A glutamate in a target loop, held by the framework of a nanobody (VHH), marked the binding site on the hydrogenase expression/formation protein of Caldimicrobium thiodismutans. All structures and outcomes described here were computed, not measured.

Target sequence: MAKVLILGLGNILLRDEGLGVKLLQELEKEFLFPEEVILHDGGTGAFFLLPYLFSAEKVIIIDAVKSGNSPGTILFEPLSALPRDTLEKISLHEIGLPDLLRILEFAGKNFEEIFLAGIEPKNLEVGLELSEEVKRAIPELKEKILSLLKEWGISFQRVSKAP

Starting binder sequence: QVQLQESGGGLVQPGGSLRLSCAASGSIGDLYDMGWYRQAPGKQREPVAISKSDGDLLYAEPVKGRFTISRDNAQNKVYLQMNSLKPEDTAVYYCWLRNNNSPFSSWGQGTQVTVSS

Computed backbone of the complex, before any changes:
């Protein structure tokens, strides 16, 4: 079976920039996924992503992405359909995503599919709370992620916390 | 490298109970999830119960209320108490561990659980 990586990016201390990590945490608490699915809190550190990216054939990147749309707008696309300017705005420090992907390609790594699951942020100031616009968009983005997993043949189930 | 050793499988009648245990050894790391998967004949391996590094306990719907996972962090052990067993629970049960800093899982050899009259 193809290994799937669901990667939450961003800084939870900068309000909407934390949405990728926060949605990842919701997925971890709400569902049990099969062994081939890895949910990873990537923060903003590109160096630590390499083992996860090398291990995966299909990837979903959850992140706050400024693309010039109104706050709360969902961007759910394969990376190949996105302009370079959008790819450069994915929440990675040290190097940008296009350069990281070039390093992986040089090392012989190719992906079957790689998607951006993004929301346009409203507020990136210091703070822990997501904006209302982003909060309202999260349920729809979550459903798009789950639908893509189903399309990929991934069987998962809703979690029951113990009595 | 992490090694996982399971024990406690066997043959039991419907309605019976079994207790599985698993001990982890080797280079485990500080923060890890640990738990149980199972594989019935002709089916894919599926999660049963997971004890997360933060203390959360997660259960698959078919086992909720019947199975209880518990964990001994000091000894790096996990247990699965299986009550009210049904024939549908017949499977090889695998101990599983993943360090929070690694994309790779470690697996035990598996222990057979058979629920039959």

Residues were numbered sequentially along each chain, without an antibody scheme. The glutamate, target E35, formed a salt bridge with binder R45 and lay against Y37 and W107. The binder's CDR2 met target E28, K29, L32 and the C-terminal tail, while CDR3 reached target I38, P51, Y52 and S55. Each mutant was built from, and compared with, the best design so far, called the parent sequence.

The predicted affinity for Y59->L with R98->M showed a large decline from the parent sequence. Binder Y59 had grazed target L32 and the tail, and binder R98 had rested on target I38. The mutant could not be placed reliably on the target, and the effects of the two mutations could not be separated.

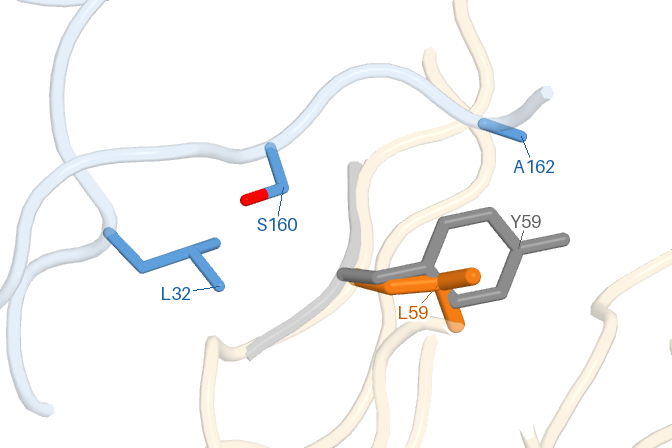
Y59->L overlaid on the earlier design's pose near target L32, S160 and A162, with the old side chain gray, the new one orange and target residues blue. Dashes in these pictures mark polar contacts in a single prediction; a bond that most other predictions lack is treated as absent in the text.

In the model, L58->Q appeared to leave the binder better at binding the target. The CDR2 leucine had lain against target L32 and V159. Glutamine kept the V159 contact and hydrogen-bonded to the backbone of target E28, while binder Y59 settled against target S160 and K161. These gains apparently outweighed losses that included the salt bridge from binder D56 to target K29. The mutation was carried forward.

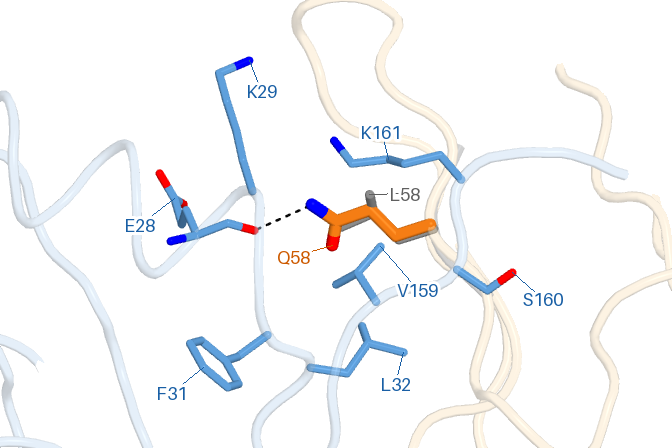
L58->Q with target E28, L32, V159 and neighboring residues.

Carrying D56->K and L57->Y, the binder was predicted to bind far less readily. Binder D56 lost its salt bridge to target K161, neither new side chain held a stable contact, and binder Y59 and E61 lost contacts with the tail. Placing a lysine near K161 plausibly caused repulsion, although the tyrosine may also have contributed.

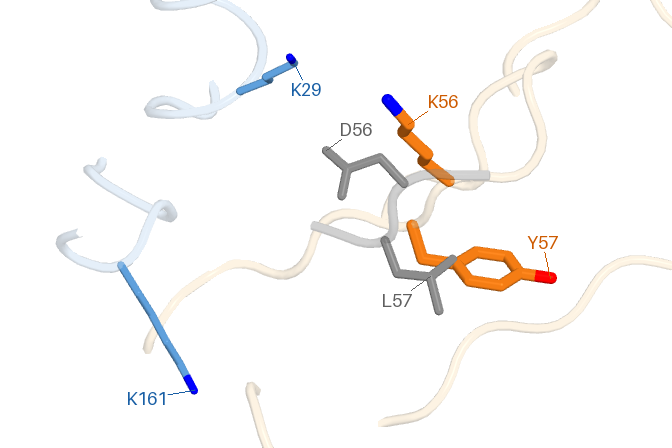
D56->K and L57->Y with target K29 and K161.

The computed verdict on N100->R was improved binding. This CDR3 position retained its backbone hydrogen bond to target Y52, and arginine added a salt bridge to target E28. Its long, positively charged side chain probably suited that acidic spot, where binder K52 was already engaged. The mutation joined Q58 in the parent sequence.

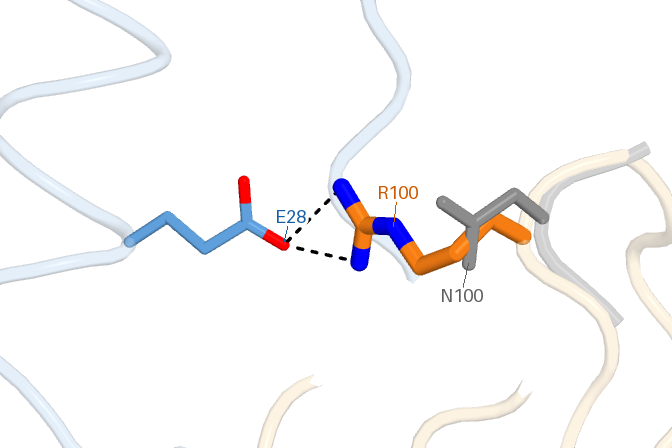
N100->R with target E28.

For R100->D, predicted affinity declined from that of the parent sequence. The backbone bond to target Y52 survived, but the salt bridge to target E28 was lost, as expected when a base becomes an acid. Target E35 also lost its pairing with binder R45, and a new hydrogen bond from binder S105 to E35 apparently did not compensate.

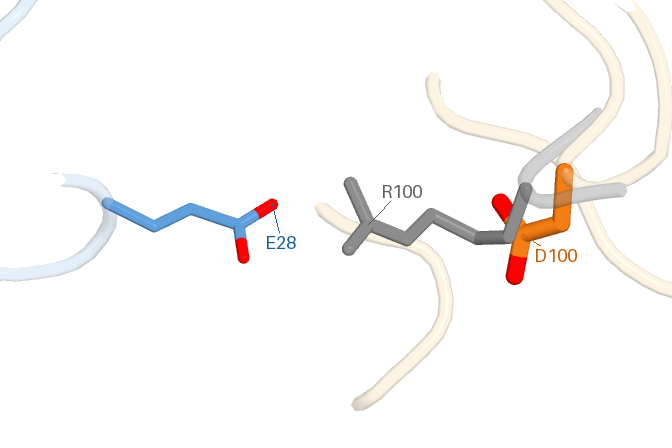
R100->D with target E28.

Y59->N appeared to leave the modelled binder far worse at binding. Tyrosine had lain along target S160, K161 and A162 while its backbone bonded to that of S160. Asparagine preserved the backbone pairing but gave up the packing, and binder E61 lost its hydrogen bond to S160. This suggested that the tail needed the broad aromatic surface as well as hydrogen bonds.

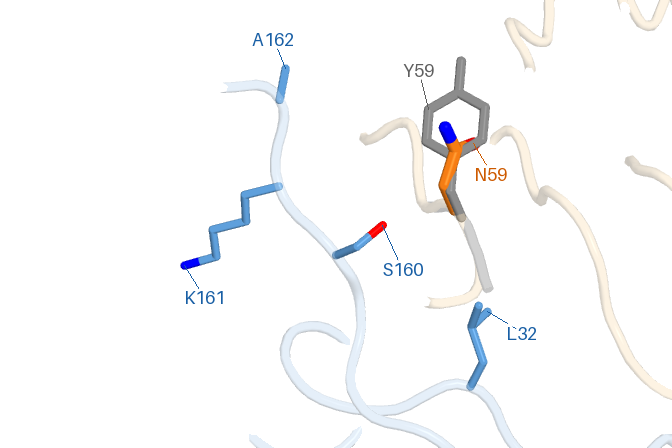
Y59->N with target L32, S160, K161 and A162.

With D54->G, the binder was expected to bind less readily. This CDR2 aspartate had only brushed target K29, and glycine made no lasting contact. The salt bridge from binder R100 to target E28 also disappeared. A more flexible loop or weaker attraction to K29 could have been responsible, but the local contacts explained little.

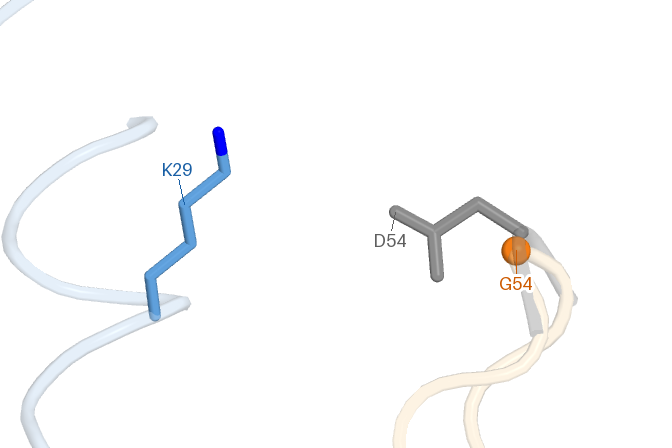
D54->G with target K29.

Predicted binding worsened with R100->S. Serine kept the backbone bond to target Y52 but, being short and neutral, could not form the salt bridge to target E28. Binder R45 again lost its pairing with target E35, so the cost may have extended beyond the mutated position.

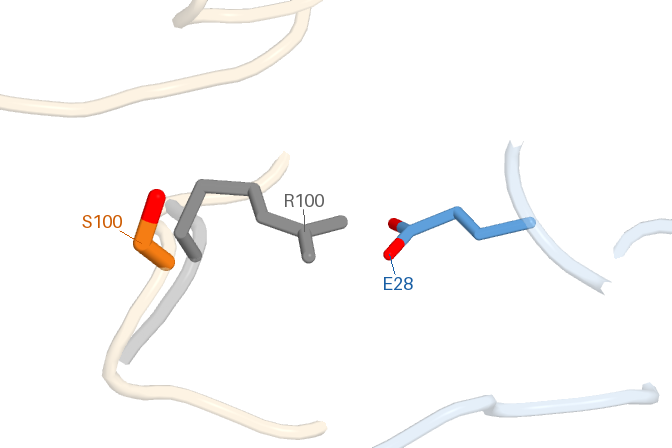
R100->S with target E28.

The affinity computed for F104->Y showed no real departure from the parent sequence. In CDR3, F104 had no persistent target contact, and tyrosine only skimmed target P51 and S55. The added hydroxyl seemed to find no useful partner at this edge of the interface, and the mutation was not kept.

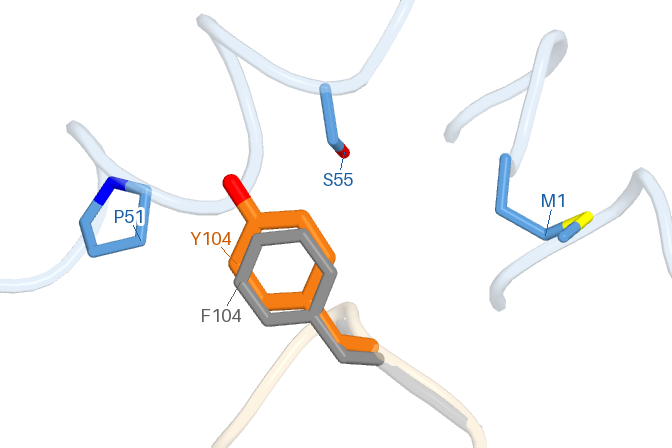
F104->Y with target M1, P51 and S55.

In the model, R98->K left the binder worse at binding the target. Arginine had rested on target I38, whereas lysine scarcely reached it, and binder Y59 lost its packing against target S160. Because the charge was unchanged, the reach and flat guanidinium group of arginine probably mattered more than its charge against this hydrophobic strand residue.

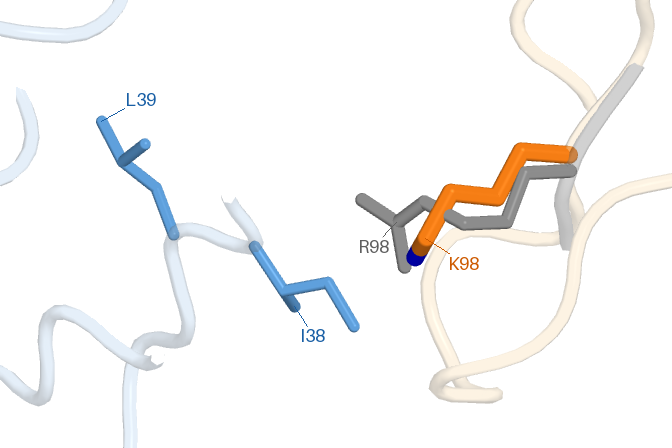
R98->K with target I38 and L39.

The N101->F mutant was predicted to bind less readily. Its backbone still bonded to target Y52, but the ring gained no contact. The salt bridges from binder R45 to target E35 and from binder R100 to target E28 were lost, suggesting that the bulky residue disturbed how CDR3 and its surroundings sat on the target.

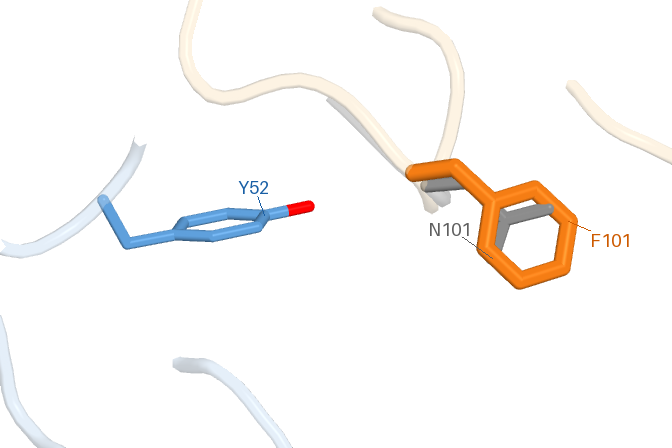
N101->F with target Y52.

The computed verdict on I50->Y was greatly worsened binding. In the parent sequence, this CDR2 isoleucine had only lightly touched target L32. Tyrosine pressed against L32 and hydrogen-bonded to the backbone of target F33, while binder F104 gained contact with target S55. These additions did not explain the decline, although the larger ring may have been hard to accommodate.

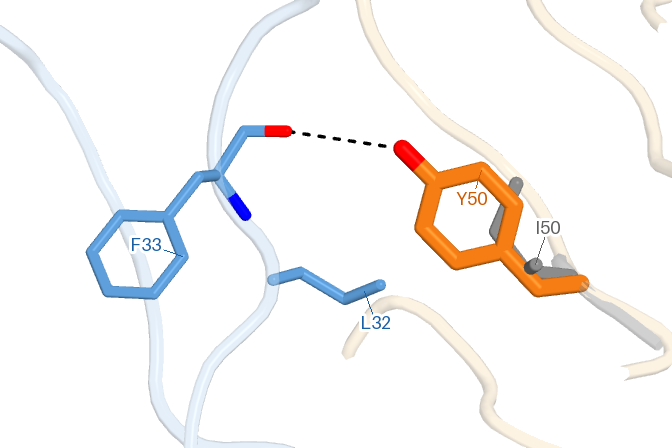
I50->Y with target L32 and F33.

Predicted affinity fell far below that of the parent sequence with Q58->N. Asparagine lay against target L32 and V159 but lacked glutamine's hydrogen bond to the target E28 backbone. Binder R100 also lost its salt bridge to E28, although binder D56 regained one with target K29. An amide shorter by one methylene apparently could not span the distance to the backbone.

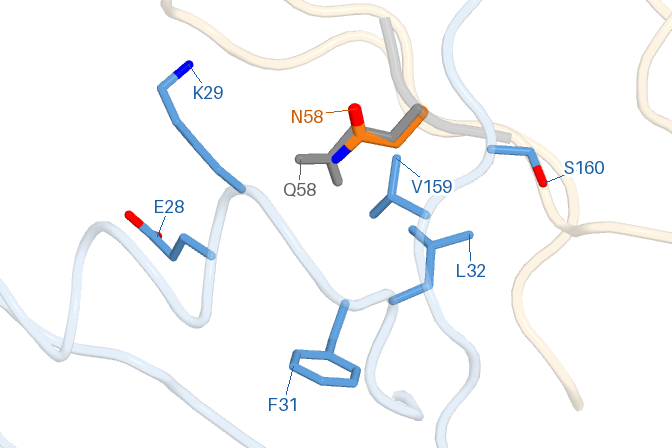
Q58->N with target E28, K29, L32, V159 and neighboring residues.

Together, L57->Y and R100->K appeared to make the modelled binder worse at binding. Binder position 57 remained in marginal contact with target K161. Lysine kept the backbone bond to target Y52 but did not pair with target E28 despite its charge, and binder R45 lost its bridge to target E35. Lysine's shorter reach was a plausible cause, but neither mutation was tested alone.

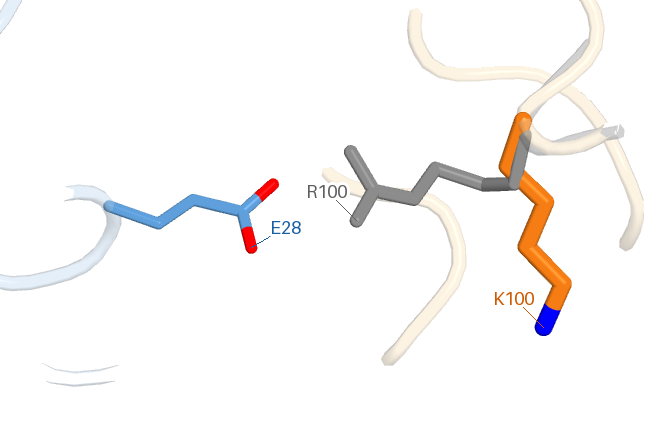
R100->K with target E28.

Bearing D56->Q and Q58->Y, the binder was expected to bind far less readily. The mutations removed the charge that had paired with target K161 and the amide that had bonded to the target E28 backbone. No dependable bound arrangement emerged, so the new contacts and each mutation's share of the loss remained unknown.

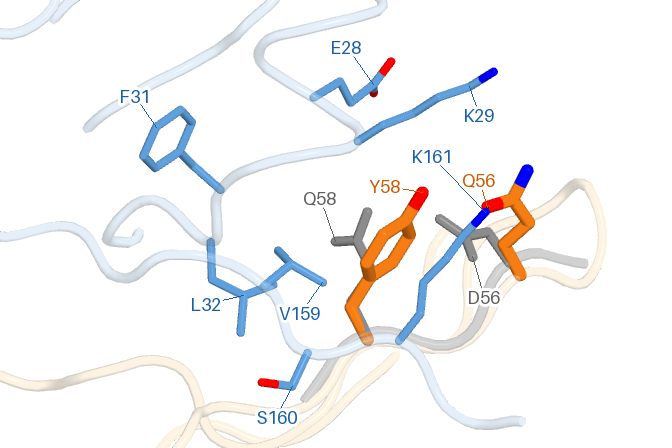
D56->Q and Q58->Y with target E28, L32, V159, K161 and neighboring residues.

Predicted binding improved for K52->R with F104->E. Like the lysine before it, binder R52 lay against target E28 and formed a salt bridge with it. Neither residue at binder position 104 held a stable target contact, and binder Y59 lost some packing on the tail, so the contacts did not explain the gain. Arginine may have paired better with the carboxylate, or glutamate may have suited an exposed position. Both mutations entered the parent sequence.

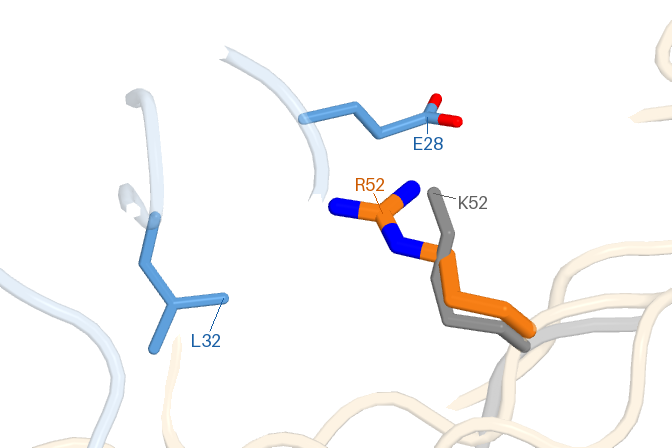
K52->R with target E28 and L32.

For P103->L, computed affinity declined steeply from that of the parent sequence. Proline had sat against target P51 and Y52, whereas leucine contacted H40 and Y52. Binder R98 lost its contact with target I38, and backbone bonds from binder R100 to target Y52 and binder E61 to target Q157 disappeared. The rigid proline had probably held CDR3 in a shape that fitted the site.

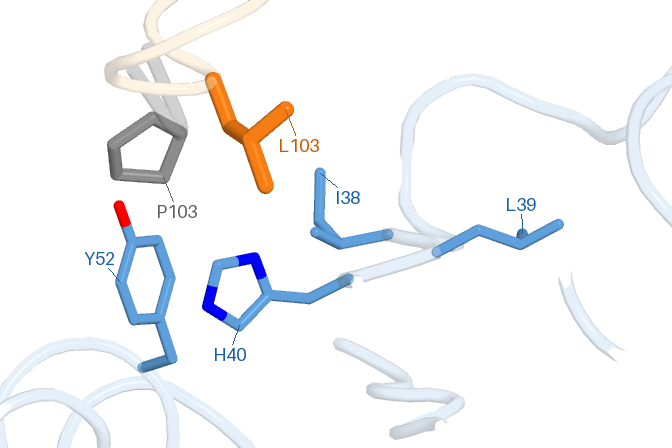
P103->L with target I38, L39, H40 and Y52, the old binder overlaid on the new pose.

In the model, the reversion R100->N appeared to leave the binder no better or worse at binding. Asparagine kept the backbone bond to target Y52 and lost the E28 salt bridge, while binder Y59 gained packing on target S160 and K161, and binder P103 on target S55. Those gains, or the presence of binder R52 beside E28, may have made R100 less valuable than before. The parent sequence was retained.

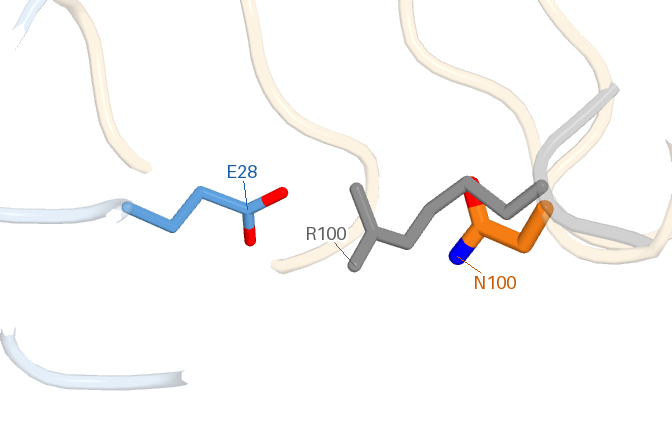
R100->N with target E28.

The best design combined K52->R, L58->Q, N100->R and F104->E. It was predicted to bind far better than the starting design, and its interface was modelled with confidence.

Final binder sequence: QVQLQESGGGLVQPGGSLRLSCAASGSIGDLYDMGWYRQAPGKQREPVAISRSDGDLQYAEPVKGRFTISRDNAQNKVYLQMNSLKPEDTAVYYCWLRNRNSPESSWGQGTQVTVSS

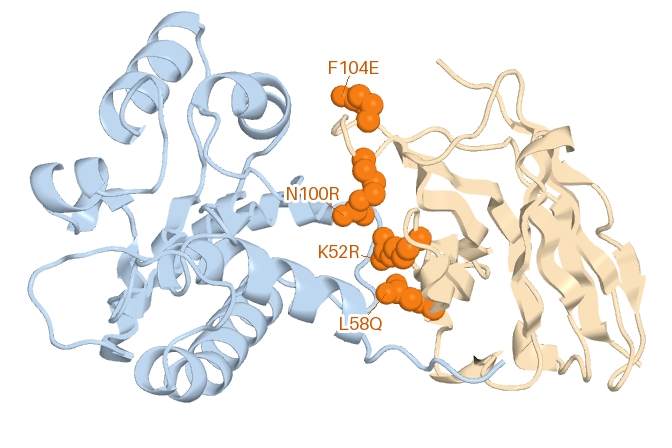
The whole final complex, with the target pale blue, the binder pale orange and side chains that differ from the start as orange spheres.

Overall, the predictions favored a binder that engaged both the side chain and the backbone of target E28. Binder position 52 supplied a positive charge, and glutamine at 58 reached the backbone while lying against target L32 and V159. Arginine was preferred at binder position 100, although asparagine did about as well once R52 and E104 were present. Elsewhere in CDR2, the favored pattern was D54 and D56 facing target K29 and K161, with aromatic Y59 beside the tail. In CDR3, it was R98 on target I38 and rigid P103 on target P51 and Y52, with the binder backbone at 100 to 102 bonding to Y52. The framework residues Y37, R45 and W107 held target E35 but were never mutated.

The predictions disfavored shorter side chains at binder positions 58, 59 and 98, loss of the CDR2 acids, large rings at 50 or 101, and leucine in place of P103. Even conservative replacements, such as asparagine for Q58 or lysine for R98, lowered predicted affinity, and added contacts alone did not ensure a gain.